A protein surface that mixes nonpolar side chains with charges and exposed backbone poses a double problem: a partner has to cover the greasy parts without stranding the polar ones. The site considered here, a pair of helices and their connecting loop on a nitroreductase domain-containing protein from unclassified Acidobacteriota, is of this kind. The partner is a 63-residue minibinder. All structures and binding outcomes described here come from computational prediction, not from experiment.

Target sequence: MKTAELTREDWLAQLEAGTCVTHFEPRPLAPETLEHILAAGCQTALPWNLQPWQFVLVTEAGAREKLLQHCVDPGPAATAPALVIALGDPGAWKQAPARLSEMVIASSLEPGSEARHLSRIRQQWGTGDTARVFAIAQTHAALQQMRLVALALGVASCWIGEFDTAGIADDFHIPSSVLVVTVLGLGYCAGRAVLPRPSLARAVFAEAYGLPWRRPDDDKEN

Starting binder sequence: MIENVRLEAGGNVAEAEVSEKKAKKLKKRYKKLGVDIKEDDTPKEILQKMFEYAMKFWDEEED

Predicted structure:
């Protein structure tokens, strides 16, 4: 086997260790590997199957340099051989009849239930800032699925935290109707660091907000 | 047989794979809902009418 794929145990261990990539090898990713990663993100299952995401893969050196110029302190992503511009389409919900019809045809939605669901989608997505918020949130979910699959293939990833969305949109011809959500760097890990994490108890509660979730193995404090 | 179909209505586009068996099931279900599906409609025609039925509810909701 020629691939750098991780075993299940190695994959889980890396996820649990809370590490981040500090820089990437310059080695390019094979087109087949990139396709597998991108396709995995596009298969993310979320309510109503609206799929508000789009992605621009950037691998050419000049295009990567152009993209990075719009990123405030790109960090490890500056060394990534592949960058992905992640887009969120706030108008995607307007295709809900098509998405639900596809689900009925695929037997993942009951025939005749469309009217009820279409009314709920219009109420939920069609009011306030909801379409924008959900497009951004669902695009991040698809990206995280890409990252999990990428890691299984031995491919590391990092996010760019701050960027000039207008500059990216201009240079990459992104229509004003879609949002530039974030940029993901992909590559083979050349360096890794541990991220500090507070205890699980600060983030995870049981049964109600603020109630501690604890493993059955530790000393009782009272 | 599985057939790839493209359905268009009201600016919406659906794409799906459908078998004759699935199309017959959908025909029965949507006829009960009042959709005017003819006995000689092809699988694509059945799906198109199903899609237009969904679009009816989308167009009838508030603007």
């Amino acid at each position: 086997m020629k691939t750098a794929e991780l075993t299940r145990e190695d994959w889980l261990a890396q996820l649990e260790a809370g590490t981040c990539v500090t820089h990437f090898e310059p080695r390019p990713l094979a087109p087949e590997t990139l396709e597998h990663i991108l396709a995995a993100g596009c298969q993310t299952a979320l309510p109503w199957n609206l799929q508000p995401w789009q992605f621009v893969l950037v691998t050419e050196a000049g295009a990567r340099e152009k993209l990075l110029q719009h990123c405030v302190d790109p960090g490890p992503a500056a060394t990534a051989p592949a960058l992905v511009i992640a887009l969120g389409d706030p108008g995607a919900w307007k295709q809900a009849p098509a998405r639900l019809s596809e689900m009925v045809i695929a037997s993942s939605l009951e025939p005749g239930s469309e009217a009820r669901h279409l009314s709920r989608i219009r109420q939920q997505w069609g009011t306030g800032d909801t379409a924008r918020v959900f497009a951004i949130a669902q695009t991040h979910a698809a990206l995280q699925q890409m990252r999990l699959v990428a890691l299984a293939l031995g491919v590391a990833s990092c996010w760019i935290g701050e960027f000039d969305t207008a500059g990216i949109a201009d240079d990459f011809h992104i229509p004003s109707s879609v949002l530039v959500v974030t940029v993901l760097g992909l590559g083979y890990c050349a360096g890794r660091a541990v991220l500090p994490r507070p205890s699980l108890a600060r983030a995870v509660f049981a049964e109600a907000y603020g109630l501690p979730w604890r493993r059955p193995d530790d000393d009782k404090e009272n | 047989m599985i057939e790839n179909v493209r359905l268009e209505a009201g600016g919406n586009v659906a794409e799906a794979e459908v078998s004759e068996k699935k199309a017959k099931k959908l025909k029965k279900r949507y006829k009960k809902l009042g959709v005017d599906i003819k006995e000689d409609d092809t699988p694509k025609e059945i799906l198109q009418k199903m899609f237009e039925y969904a679009m009816k509810f989308w167009d009838e909701e508030e603007d």

In the starting model, the binder's second strand lies along the target helix bearing Q95, A98 and E102. Its first helix faces the target loop around P111, and its second spans the surface from P97 to R122. Each candidate is made from the best design so far, called the reference, and compared with it.

The N12D mutant should bind the target less avidly than the reference. On the binder's second strand, N12 hydrogen-bonds to the backbone of target K94 and A98 and rests against Q95, P97 and A98. Aspartate keeps only the Q95 contact. The backbone bonds from binder G11 and V13 to Q95 also disappear, and binder F51 leaves target S101. An amide can donate hydrogen bonds and a carboxylate cannot, which may explain why the neighbourhood loosens.

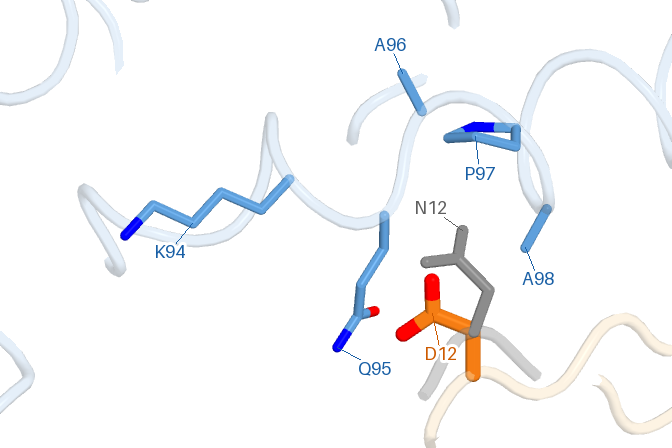
N12D beside target K94, Q95, A96, P97 and A98, with the old side chain gray, the new one orange and target residues blue. In every panel, a dashed line is a polar contact in that particular model; the text goes by what most predictions agree on, which may be fewer bonds.

L33F, in the binder's first helix, is likely on par with the reference. Leucine only grazes target G112, whereas phenylalanine lies against both P111 and G112. The added contact brings no evident gain, and leucine stays.

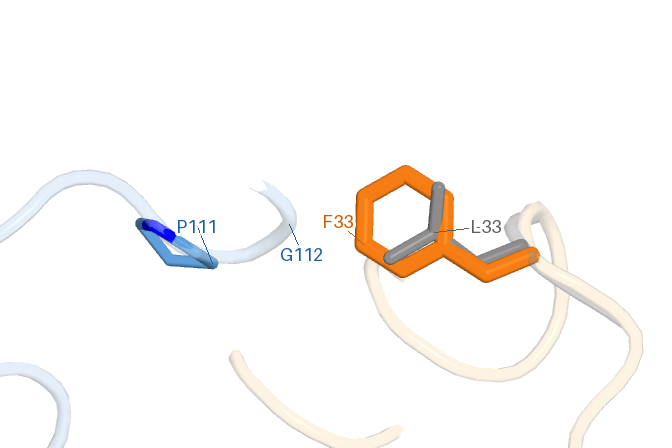
L33F with target P111 and G112.

For variant K22R, predicted affinity is higher than for the reference. Binder K22, in the first helix, leans on target I105 and hydrogen-bonds to S107. Arginine keeps that bond, settles against S107 and adds hydrogen bonds to the backbone of V104 and I105. Carbonyls at the end of a helix often lack partners, and the broad guanidinium group seems well shaped to supply them. K22R enters the reference.

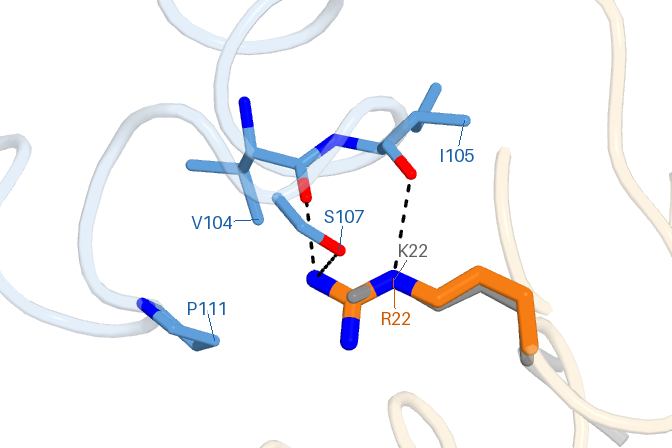
K22R with target V104, I105, S107 and P111.

Once Y30N is made, the modelled interaction with the target is undermined. Binder Y30 reaches from the first helix to target V104, P111 and E114, hydrogen-bonding to E114 and the backbone of G112. Asparagine holds no lasting contact, although binder L33 now meets G112. It is probably too short to replace either the ring or the polar group at its tip.

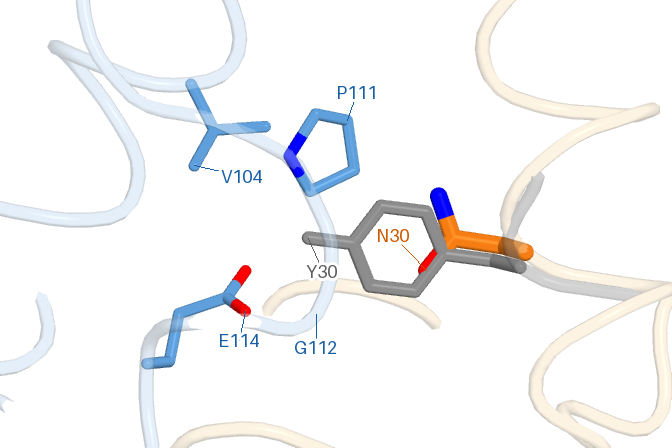
Y30N with target V104, P111, G112 and E114.

With A54V, predicted binding improves. Alanine at this position in the binder's second helix touches only target E114, while valine reaches P97 as well. Binder M50 gives up its contact with target V104, but the branched side chain plausibly fills spare room beside the proline ring and more than compensates. A54V is carried forward.

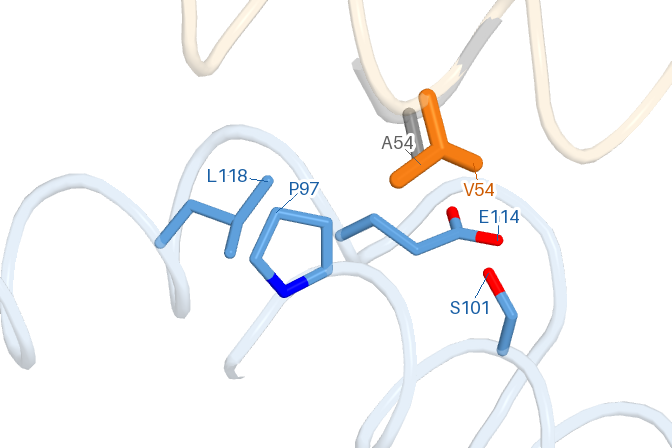
A54V with target P97, S101, E114 and L118.

The next candidate combines Y30W, F51M and E62D, and its computed affinity falls steeply. Tryptophan at binder position 30 retains only a contact with target E114, without the tyrosine's hydrogen bonds. In the second helix, F51 covers target P97, A98 and S101, but methionine reaches just A98. Shortening E62 to aspartate removes its salt bridge to target R122. With all these losses arriving together, this candidate alone cannot apportion the blame.

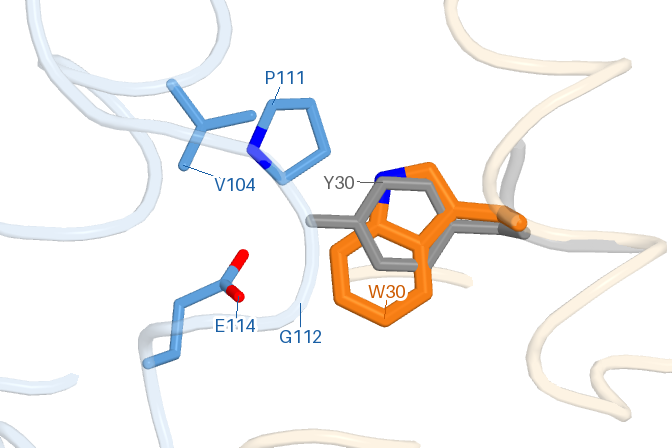
Y30W with target V104, P111, G112 and E114.

The mutant bearing L7I, R22D and M55F should bind far less avidly than the reference. Binder position 7, on the first strand, only brushes target I105 with either side chain, and position 55, on the second helix, meets P97 before and after. Aspartate at 22, however, loses the arginine's whole hold on V104, I105 and S107. A short acid is a poor match for backbone carbonyls, making R22D the leading suspect, though it is not tested alone.

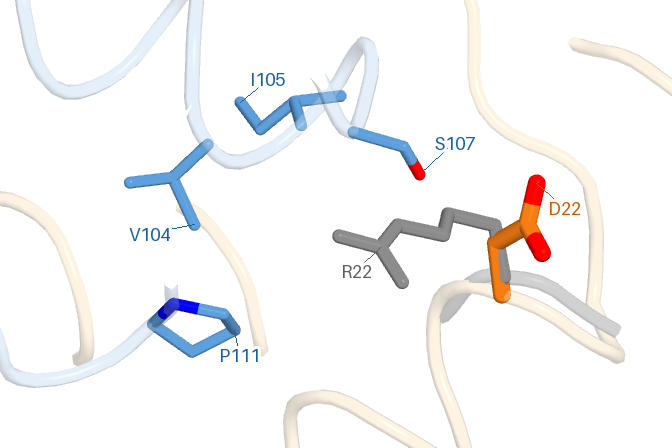
R22D with target V104, I105, S107 and P111.

F51Y likely makes a poorer binder than the reference. The ring still covers target P97, A98 and S101, and the losses appear on the binder's strand and the loop before it. G11 loses its backbone bond to Q95, and N12 loses both its bond to K94 and its contact with P97. The added hydroxyl may crowd this junction or be hard to satisfy there.

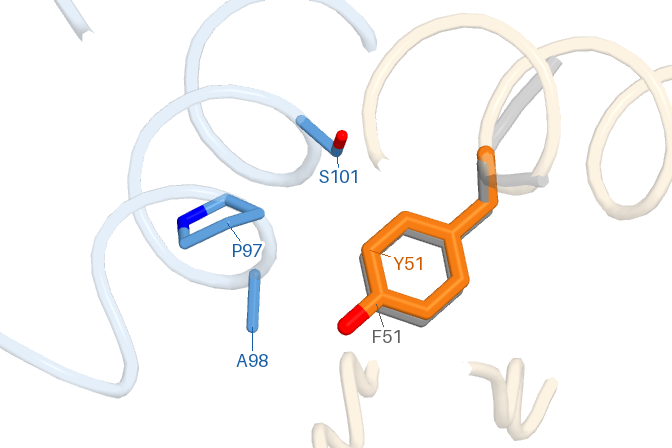
F51Y with target P97, A98 and S101.

For the variant with E15F, L26R and R29L, expected affinity is far lower. In the reference, the backbone of binder E15 bonds to target E102, and L26 sits against I105 and P111. Binder R29 forms a salt bridge with E110, lies on P111 and bonds to its backbone. The mutant cannot be placed reliably on the target, so there are no new contacts to interpret. Putting a charge on the nonpolar patch under L26 is one possible cause.

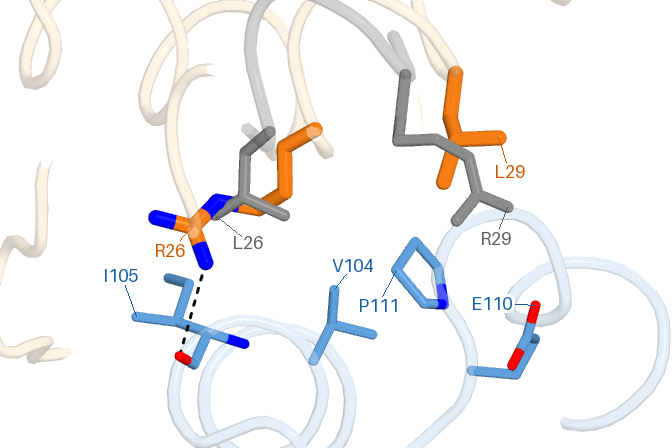
L26R and R29L with target V104, I105, E110 and P111.

Once F51M is made alone, the predicted interaction is preserved. Methionine keeps target A98 but lets go of P97 and S101, and binder Y30 no longer leans on E114. Unlike tyrosine, it leaves the bonds from G11 and N12 intact, so nonpolar character may matter more here than a ring. The result also points toward Y30W, E62D or the combination as the source of the earlier steep fall. The reference keeps phenylalanine.

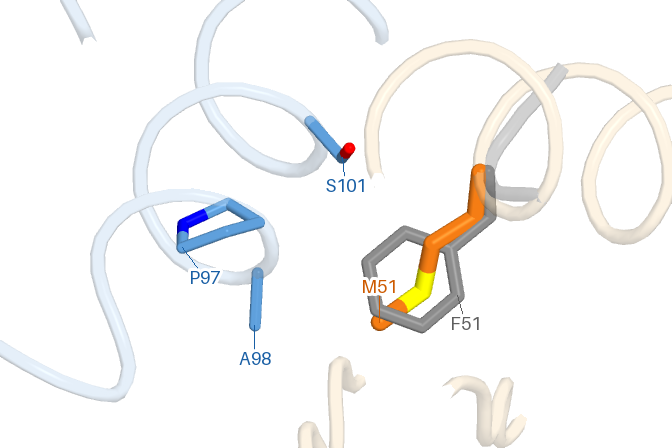
F51M with target P97, A98 and S101.

With F57L, E61D and E62A together, modelled binding improves. All lie toward the end of the binder's second helix. Leucine at 57 touches target A115 as phenylalanine does. Aspartate at 61 keeps the glutamate's salt bridge to R122 and contact with S119, and adds a hydrogen bond to S119. Alanine at 62 gives up its own salt bridge and scarcely reaches R122. One well-placed acid may be enough for this arginine, but no single mutation can be credited. All three join the reference.

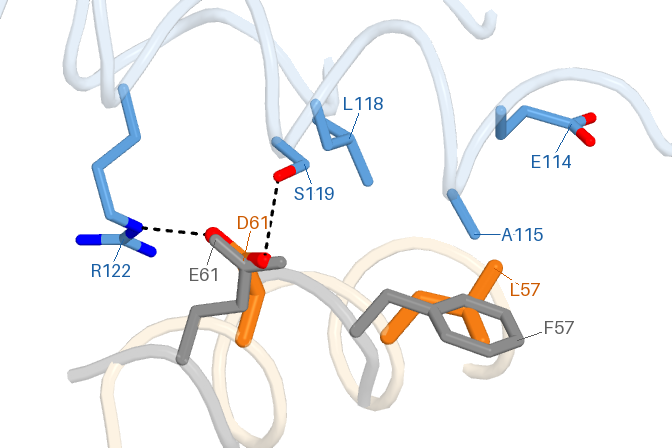
E61D and F57L with target E114, A115, L118, S119 and R122.

When the binder is modified through R29L alone, its predicted affinity holds steady. Leucine stays against target P111 but forfeits the bond to its backbone and the salt bridge with E110. Such polar contacts often earn little when water can replace them. R29L by itself is therefore an unlikely cause of the earlier collapse with E15F and L26R. Arginine is retained.

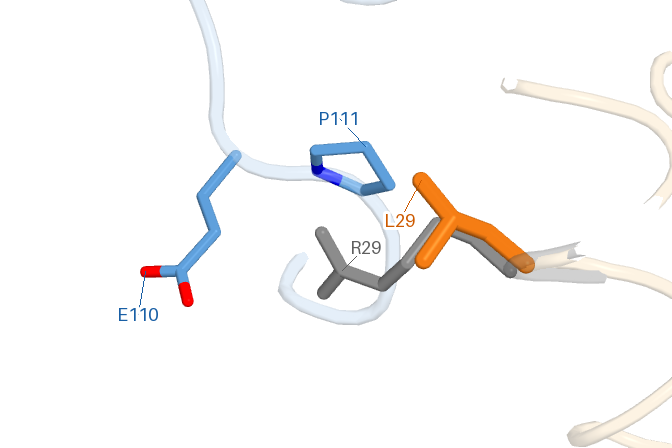
R29L with target E110 and P111.

The D61L mutant should bind about as well as the reference. It trades the hydrogen bond to target S119 and the salt bridge to R122 for nonpolar contact with L118, S119 and R122. An arginine offers a hydrocarbon stem as well as a charged tip, and using either seems to serve similarly here. D61 remains.

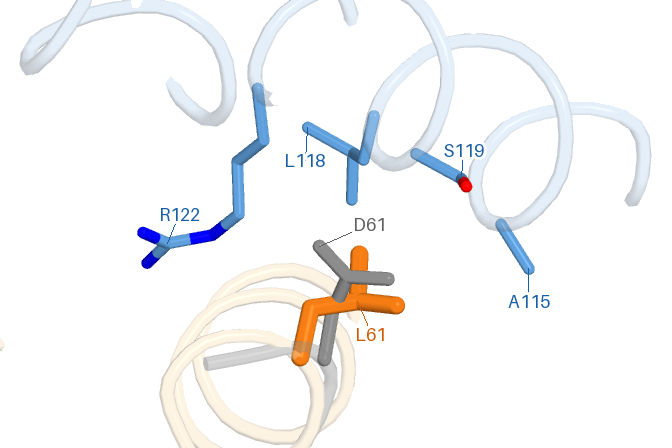
D61L with target A115, L118, S119 and R122.

E15N is likely level with the reference. This residue of the binder's second strand bonds to target E102 through its backbone, which asparagine does equally well. Removing the negative charge makes no clear difference, and the mutation is not adopted.

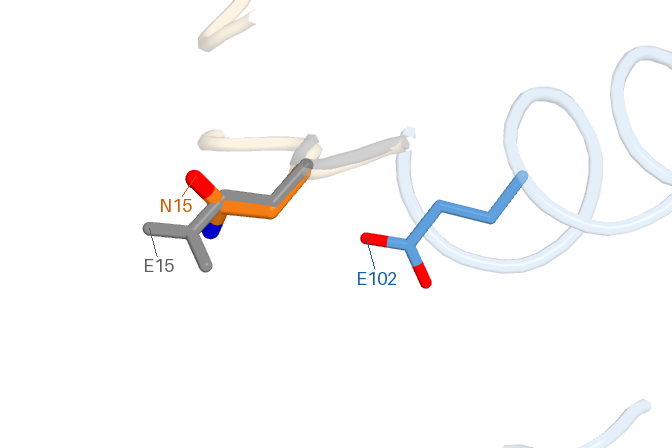
E15N with target E102.

For variant F51D, computed affinity is much lower. Aspartate abandons target P97, A98 and S101. As with tyrosine, binder G11 loses its bond to Q95, and N12 loses K94 and P97. New contacts from binder L33 to target G112 and from L57 to E114 do not make up for it. Taken together, the variants at 51 suggest a site that accepts nonpolar bulk, resists a hydroxyl and strongly resists a small charged group.

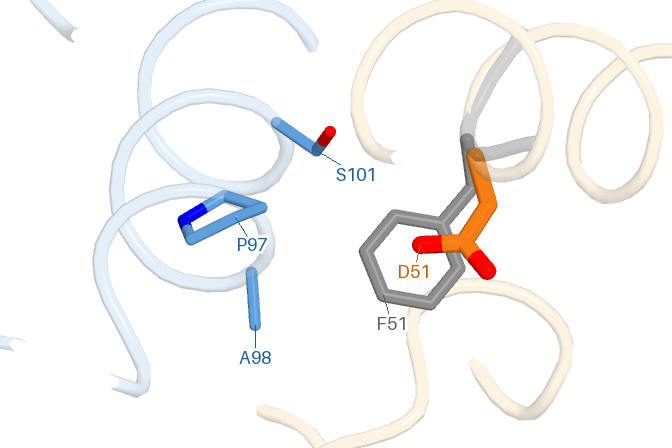
F51D with target P97, A98 and S101.

Once V54A, D61E and A62D are made, the predicted interaction weakens. Alanine at binder position 54 keeps target P97 but loses E114. Glutamate at 61 still touches S119 and R122 without bonding to either, and aspartate at 62 takes over the salt bridge. Elsewhere, binder M50 regains target V104, L57 gains E114 and F51 loses S101. The decline agrees with the earlier benefit of valine at 54, although the other mutations may contribute. The reference stands.

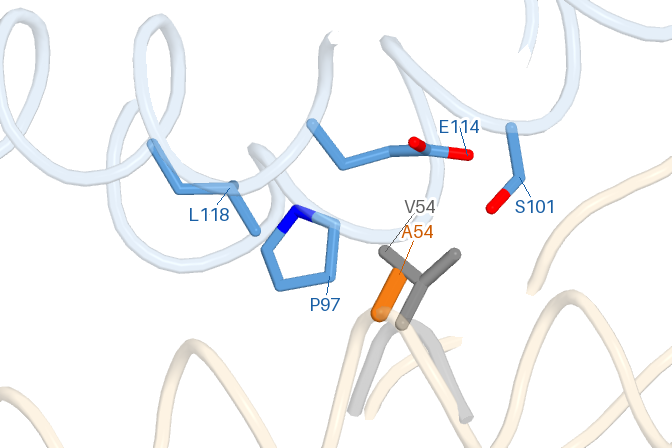
V54A with target P97, S101, E114 and L118.

The best design overall carries K22R, A54V, F57L, E61D and E62A. It is predicted to bind far better than the starting design, with a confidently modelled interface.

Final binder sequence: MIENVRLEAGGNVAEAEVSEKRAKKLKKRYKKLGVDIKEDDTPKEILQKMFEYVMKLWDEDAD

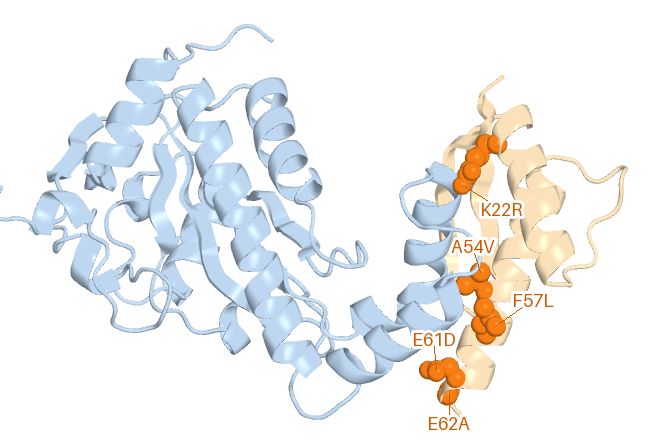
The final complex, with the target pale blue, the binder pale orange and side chains that differ from the start as orange spheres.

For this target, the predictions favor a nonpolar centre flanked by well-aimed hydrogen bonds. Around target P97 and A98, the binder does best with phenylalanine or methionine at 51, valine rather than alanine at 54, and an amide at 12 that bonds to the target backbone. Arginine at binder position 22 suits the backbone of V104 and I105, and tyrosine at 30 suits the patch around P111 and E114. Binder W58, which spans target W93 to R122, and L26, L47 and M50, around target I105, also carry the modelled interface, though none is varied alone.

Binder positions 15, 29, 33 and 61 tolerate the single substitutions tried, and the combination of L57, D61 and A62 is favored near target A115, S119 and R122. The predictions argue against aspartate at 12, tyrosine or aspartate at 51, and a short polar side chain at 30. Less certainly, because they appear only alongside other mutations, they also discourage aspartate at 22, arginine at 26 and tryptophan at 30.